User: The target is a ferredoxin from Alphaproteobacteria.

Target sequence: MQHISPDMKSCIEACLACYSECLSTATGHCLQLGGKHVEPAHFKLMMACVEICRTSAHFMLIGTEHHKHTCRECAEICRQCAADCERIGDMESCVEACRRCAESCEQMAA

Starting minibinder: SWELTPEMRRLWERVYRAGGPEHAAEAFAYYAEVNFGDDPESRRARREFLAALRRFIERKQAEEAS

In silico complex, binder last:
């Protein structure tokens, strides 16, 4: 059984939290609010964040060395997603989750 | 089985208006992933939801073409 380091475990948890928060917000909260919350560019960025976060967590869990590449991309996408969510507003939990995930993934990719 | 409610139709209209047919299809595919489970009844409801969504999108596209 592969031993997962405390830093990697924290990164996995941050990715899963960000994945969950962005997916539920985009398909629930954002749909109910409409307007800027349902614009294509915002939605696509939210879903890009969802996909890269779940992929990064998956790669770390199964022990593939490819996680460094996905975590690098995850950090970039999550920073962009956090900025977009902050610009639009009313998504504070997504902003926090994305920023935490981006920081952890940047360190994991180093 | 799943049935289209007025509330859900309003959400479909809102998203379609915001970004057109591909945007609506993508947004509600993700919605369906979140809101339907894996049991046989839920899988059938998901298929009915997506089939109804496709017909809605086709009707909207036809209206725009006329």
């Amino acid at each position: 059984m592969q031993h997962i380091s405390p830093d990697m475990k924290s990164c996995i948890e941050a990715c899963l939290a960000c994945y969950s928060e962005c997916l539920s917000t985009a398909t629930g909260h954002c749909l109910q609010l409409g307007g800027k919350h349902v614009e294509p560019a915002h939605f696509k960025l939210m879903m890009a964040c969802v996909e890269i976060c779940r992929t990064s967590a998956h790669f770390m869990l199964i022990g593939t060395e490819h996680h460094k590449h996905t975590c690098r991309e995850c950090a970039e996408i999550c920073r962009q997603c956090a900025a977009d969510c902050e610009r639009i507003g009313d998504m504070e939990s997504c902003v926090e989750a994305c920023r935490r995930c981006a920081e952890s993934c940047e360190q994991m990719a180093a | 089985s799943w049935e289209l409610t007025p509330e859900m139709r309003r959400l479909w209209e809102r998203v379609y208006r915001a970004g057109g047919p591909e945007h609506a299809a993508e947004a509600f595919a993700y919605y369906a992933e979140v809101n339907f489970g894996d049991d046989p009844e839920s899988r059938r409801a998901r298929r009915e939801f997506l089939a109804a969504l496709r017909r809605f999108i086709e009707r909207k596209q036809a209206e725009e073409a006329s």

All structures here, and all verdicts on whether binding rises, falls or holds, are computed rather than measured. Is a mutant with A18V, F28I and Y30V likely to hurt the interaction?

Expert: Yes, it is predicted to hurt. In the binder's second helix, Tyr30 lies against the target's Phe43 and Met47 and hydrogen-bonds to its Glu51. Valine keeps the nonpolar contacts and adds target Thr27, but cannot make that bond. Binder Ile28 loses the contact phenylalanine has with target Leu31, and the salt bridge from binder Glu33 to target Arg54 goes too. Val18, in the binder's first helix, adds a contact with target Glu39, apparently too little to compensate.

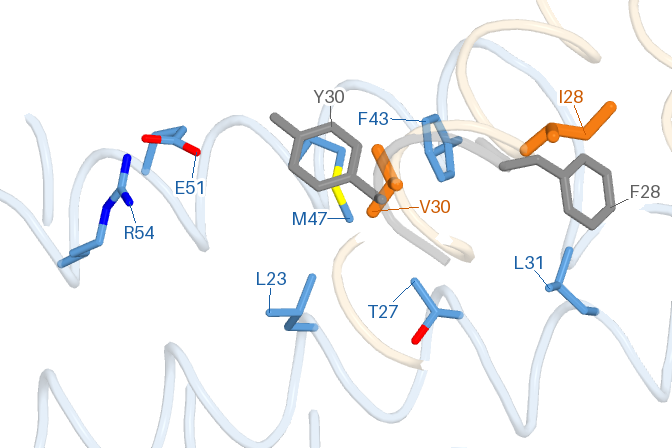
Y30V and F28I near target Leu31, Phe43, Met47 and Glu51, with old side chains gray, new ones orange and target residues blue. Each close-up shows one of several predicted models, with close polar atoms joined by dashes; the text counts only contacts that most of the models share.

User: Do V15A, E26A and Y30F make this a weaker binder?

Expert: Yes, a far weaker one by prediction, with no reliable bound structure to inspect. Alanine shortens two binder side chains that touch the target: Val15, which meets its Val38, and Glu26, which meets its Phe43. Phenylalanine keeps the ring of binder Tyr30 but lacks the hydroxyl that bonds to target Glu51. Any of these losses could matter.

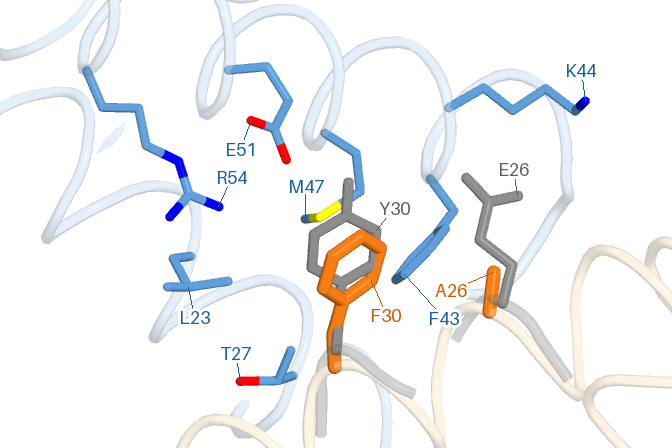
Y30F and E26A laid onto the starting pose, beside target Phe43, Met47 and Glu51.

User: Do A27V and R44E reduce the binder's affinity?

Expert: No, they raise the predicted affinity, and this mutant becomes the working design. Binder position 27, in the second helix, touches target Phe43 before and after, but valine offers the ring more nonpolar surface. Binder Leu11 also gains a contact with target Leu31, and binder Tyr30 with target Leu23. Position 44, in the binder's third helix, has no lasting target contact as either residue. Snugger packing by valine is a plausible cause, though the two swaps are not tested apart.

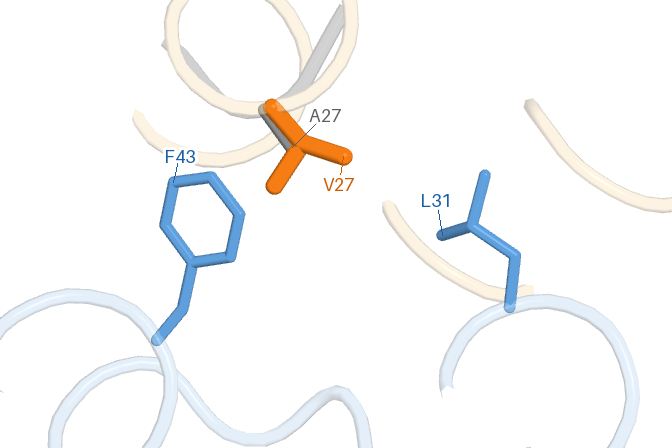
A27V with target Leu31 and Phe43.

User: What do G19L, E26L and Y30M do to binding?

Expert: They greatly weaken predicted binding, and the binder can no longer be placed with confidence. Its Gly19 sits in the loop between the first two helices, just grazing target Pro40, and leucine may crowd that turn or restrict its shape. Binder Leu26 replaces a charged side chain beside target Phe43, while Met30 gives up both the aromatic ring and the hydroxyl that reaches target Glu51. The blame cannot be divided among them.

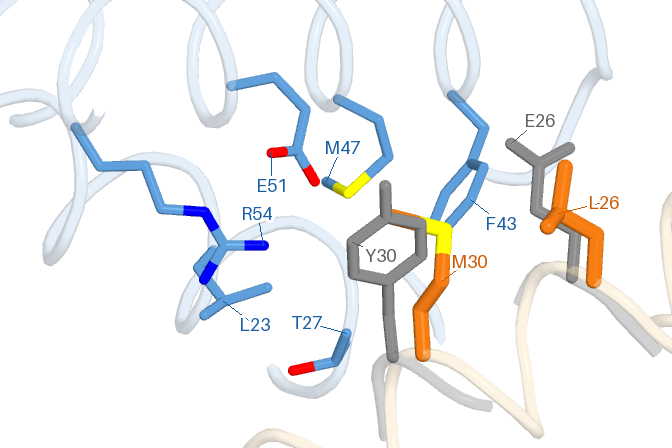
Y30M and E26L overlaid on the working design's pose, near target Phe43, Met47 and Glu51.

User: Any binding penalty from V15F, H23Y and F28W?

Expert: Yes, a large predicted penalty. All three swaps enlarge binder residues already touching the target: Val15 against its Val38, Phe28 against its Leu31, and His23 against its Pro40 and Phe43, with a hydrogen bond to its Val38 backbone. The combined bulk may not fit, but no trustworthy pose emerges to show where, so this is no verdict on any one swap.

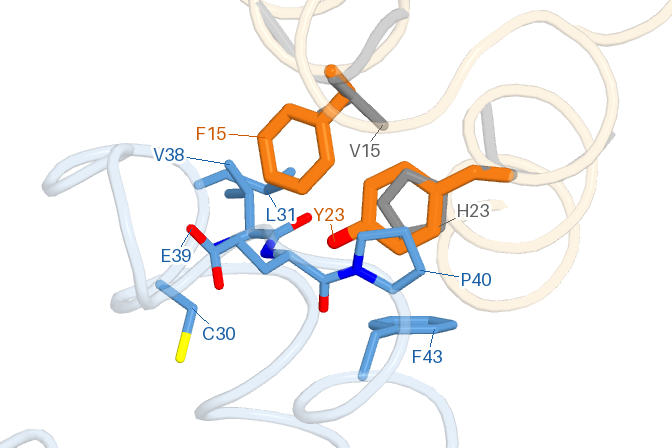
H23Y and V15F placed on the working design's pose, with target Val38, Pro40 and Phe43.

User: Is L11R likely to hurt the interaction?

Expert: No, it is expected to help, and it joins the working design. Arginine at this first-helix position still touches target Leu31, as its long hydrocarbon stem allows. Elsewhere, binder Glu26 gains a salt bridge with target Lys44. Against that, binder Arg14 loses its hydrogen bond to the target's Leu31 backbone and its contact with target Gly34, and binder Tyr31 comes away from Leu31. These mixed changes do not clearly explain the gain.

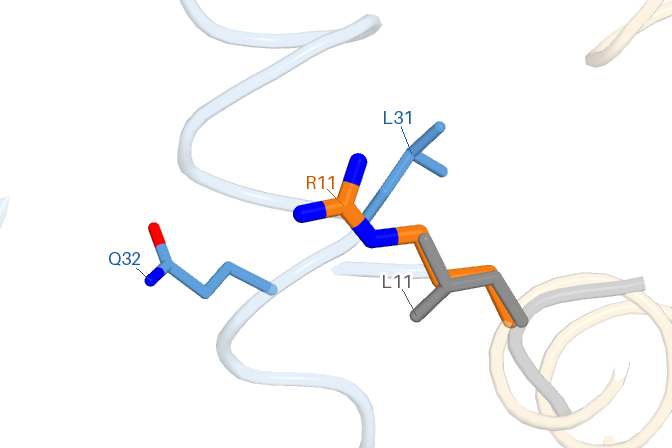
L11R beside target Leu31 and Gln32.

User: Does Y30L make this a weaker binder?

Expert: Yes, much weaker in the prediction. Leucine keeps the tyrosine's contacts with target Leu23, Phe43 and Met47 and adds Thr27, but the hydrogen bond to target Glu51 disappears. Binder Glu26 also lets go of target Phe43 and Lys44, although binder Tyr31 regains target Leu31. Because this swap comes alone, it shows that position 30 matters. Nonpolar contact seems insufficient here, and the site probably favors a long aromatic side chain with a hydrogen-bonding tip.

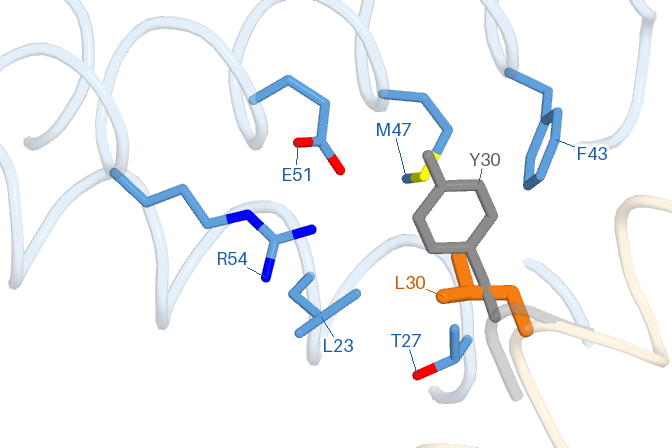
Y30L among target Leu23, Thr27, Phe43, Met47 and Glu51.

User: Do H23F, F36G and L53F reduce affinity?

Expert: Yes, computed affinity drops sharply, and no dependable pose remains. Phenylalanine at binder position 23 has no polar group to offer the backbone of target Val38. The binder's Phe36, in a loop, and Leu53, in the third helix, make no sustained target contact, so those swaps might act through the fold, one removing a large side chain and the other adding bulk.

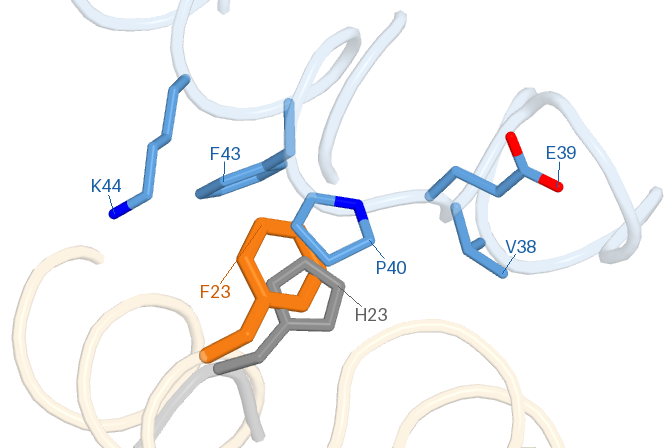
H23F superimposed on the working design's pose, near target Val38, Pro40 and Phe43.

User: What does V27P do to binding?

Expert: It severely weakens modelled binding and leaves the bound arrangement uncertain. Binder Val27 rests against target Phe43 from within the second helix. Proline lacks the backbone amide hydrogen that a helix needs and tends to introduce a kink, so it probably distorts the helix that carries much of the interface.

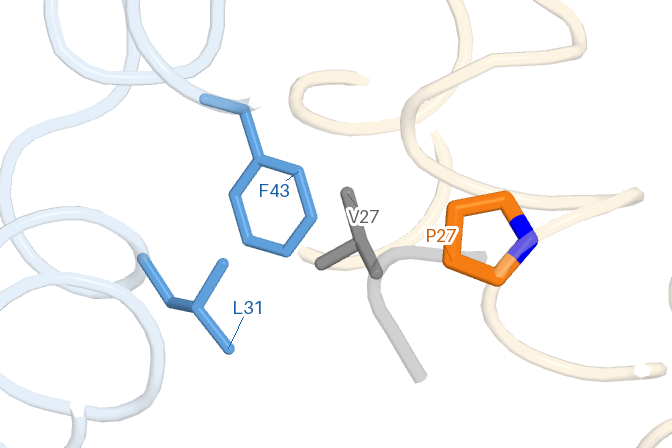
V27P set on the working design's pose, with target Leu31 and Phe43.

User: Any penalty from A18V, E26F and F28M?

Expert: Yes, a heavy one is predicted. In the working design, binder Ala18 touches target Val38, binder Glu26 meets target Phe43 and pairs with target Lys44, and binder Phe28 touches target Leu31. The swaps add bulk at the first site, remove the charge at the second and trade a rigid ring for a flexible chain at the third. Without a credible pose, the cause stays open, though both mutants carrying A18V fare worse.

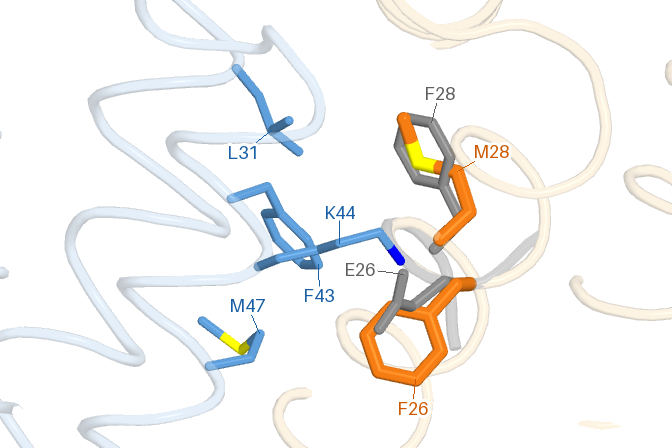
E26F and F28M laid onto the working design's pose, beside target Leu31, Phe43 and Lys44.

User: Are H23Y, F28M and V34R likely to hurt the interaction?

Expert: Yes, they are expected to hurt it badly. Binder Tyr23 preserves the histidine's bond to the target's Val38 backbone and its contacts with Pro40 and Phe43. Binder Met28, however, loses target Leu31, and Arg34 brings a long, charged side chain against target Leu23 and Ser24. The binder's Ala18 and Glu26 lose their target contacts, while its Trp12 and Tyr31 reach target Leu31 and its Glu33 bonds to target Tyr19. The interface seems to shift, with positions 28 and 34 the likelier causes.

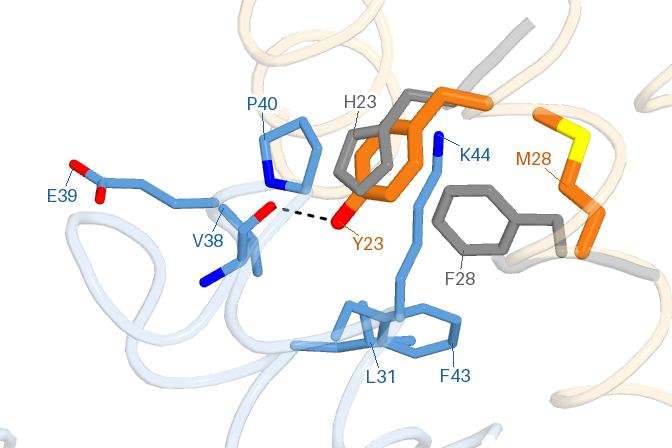
H23Y and F28M with target Leu31, Val38, Pro40 and Phe43.

User: Do R11I, R14D and H23Y make it a weaker binder?

Expert: Not weaker; it is predicted to be stronger, and all three swaps enter the working design. Binder Ile11 keeps the contact with target Leu31. Binder Arg14 only skims the target by now, so little is given up when aspartate makes no stable contact. Binder Tyr23 again bonds to the target's Val38 backbone and lays a larger ring against its Pro40 and Phe43. Target Leu31 gains binder Tyr31 and largely loses binder Phe28, while binder Glu26 leaves target Phe43 and Lys44.

No single swap can take the credit. Tyrosine is evidently acceptable at position 23, which suggests that its companions cause the trouble in the earlier H23Y mutants.

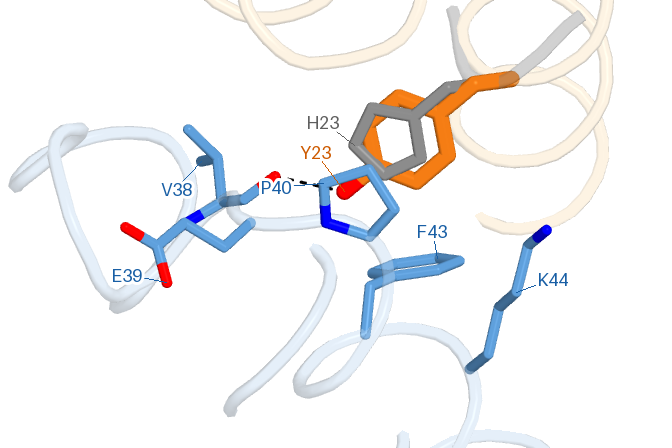
H23Y against target Val38, Pro40 and Phe43.

User: What do E7P and I11M do to binding?

Expert: Nothing notable; predicted binding holds steady, and the working design stays as it is. Binder Met11 touches target Gln32 as well as Leu31, and binder Phe28 returns to Leu31, without evident benefit. Binder Glu7 only brushes target Gln32, and proline there has no lasting contact. It sits near the start of the first helix, where proline is usually easier to accommodate than farther in.

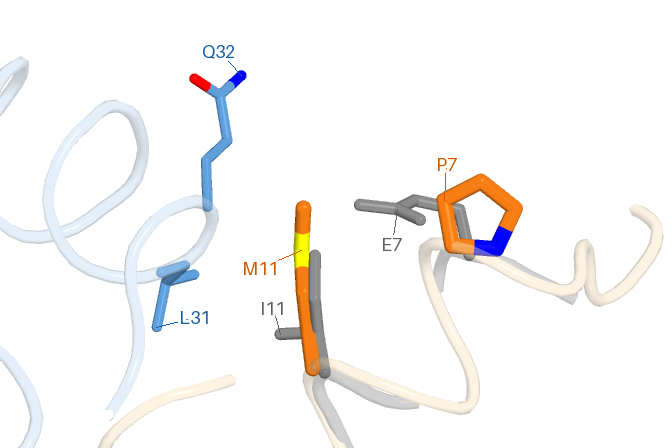
I11M and E7P near target Leu31 and Gln32.

User: Any binding penalty from I11E?

Expert: None is predicted, and no bonus either, so the binder keeps Ile11. Glutamate still touches target Leu31, presumably through its nonpolar stem, while binder Phe28 replaces binder Tyr31 against that same leucine. Position 11 thus tolerates either charge, as might be expected where a side chain's tip can point into water.

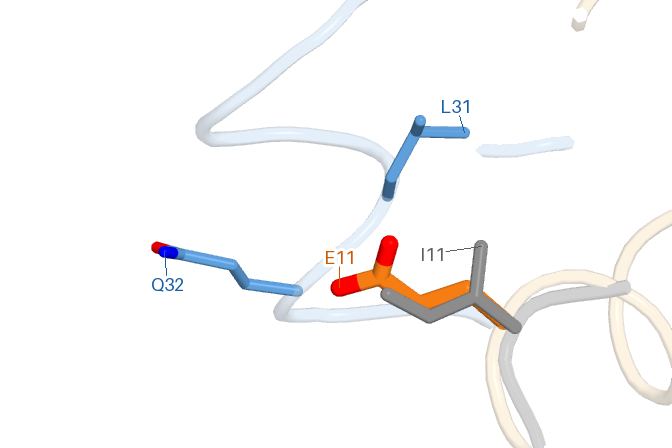
I11E beside target Leu31 and Gln32.

User: Are E7Q, G19W and Y23W likely to hurt the interaction?

Expert: Yes, the predicted harm is large, and no convincing complex forms. Binder position 7 hardly engages the target and tolerates proline, so glutamine is the least likely cause. One tryptophan replaces the binder's loop glycine near target Pro40. The other replaces binder Tyr23, whose bond to the target's Val38 backbone may not survive a bigger ring with a differently placed donor. Crowding around Pro40 is a reasonable guess.

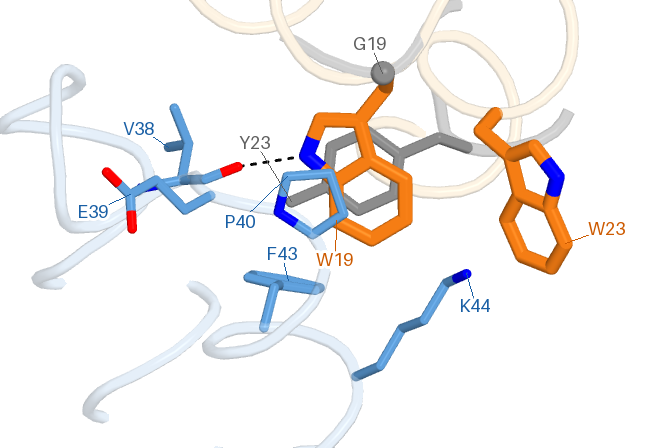
G19W and Y23W overlaid on the working design's pose, near target Val38, Pro40 and Phe43.

User: Do F28Y and Y31A make this a weaker binder?

Expert: Yes, far weaker by prediction. In the binder's second helix, Tyr31 covers target Thr27 and Leu31, which alanine scarcely reaches. Binder Tyr28 meets Leu31 more fully than phenylalanine does, and binder Asp14 gains a hydrogen bond to the backbone of target Gly35. But two polar links vanish, from binder Tyr30 to target Glu51 and from binder Glu33 to target Arg54. The ring at position 31 may help seat the helix, though neither swap is tested alone.

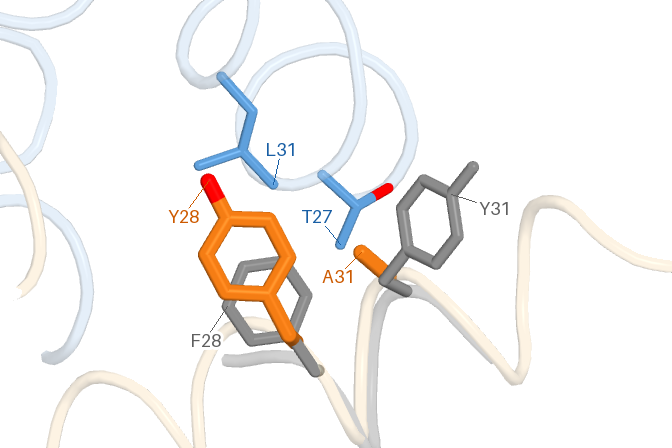
Y31A and F28Y with target Thr27 and Leu31.

User: Which design ranks best overall?

Expert: The one carrying L11I, R14D, H23Y, A27V and R44E relative to the start. It is predicted to bind far better than the starting design, and its interface is modelled with confidence.

Its sequence: SWELTPEMRRIWEDVYRAGGPEYAAEVFAYYAEVNFGDDPESREARREFLAALRRFIERKQAEEAS

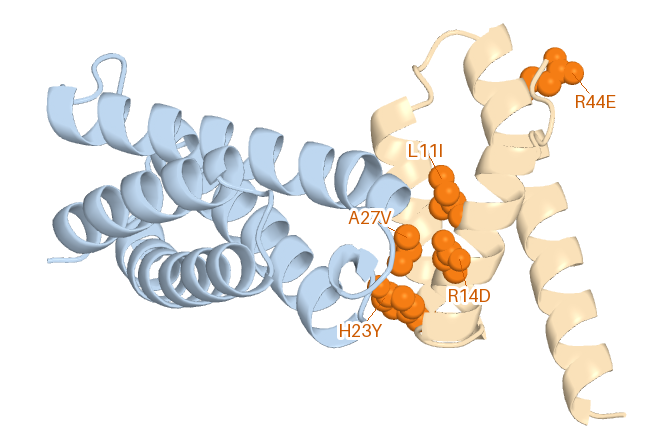
The whole final complex, with the target pale blue, the binder pale orange and side chains that differ from the start as orange spheres.

User: What does this target want from a binder?

Expert: The predictions favor a second helix that covers the target's nonpolar surface and adds a few polar links. The best-supported choice is tyrosine at binder position 30, lying on target Phe43 and Met47 and bonding to Glu51. Binder position 23 suits a ring that can donate a hydrogen bond to the target's Val38 backbone, tyrosine in the best design. Around these, the binder's Val27 meets target Phe43, its Tyr31 covers target Thr27 and Leu31, its Val34 meets target Leu23 and Thr27, and its Glu33 pairs with target Arg54. In the binder's first helix, the small Val15 and Ala18 rest on target Val38, while position 11 accepts varied side chains that reach target Leu31.

The predictions disfavor replacing binder Tyr30 or putting proline at position 27. Less certainly, since these swaps come only in groups, they also argue against bulk at binder positions 18 and 19, phenylalanine or tryptophan at 23, alanine at 31, arginine at 34, and replacing Val15, Glu26 or Phe28.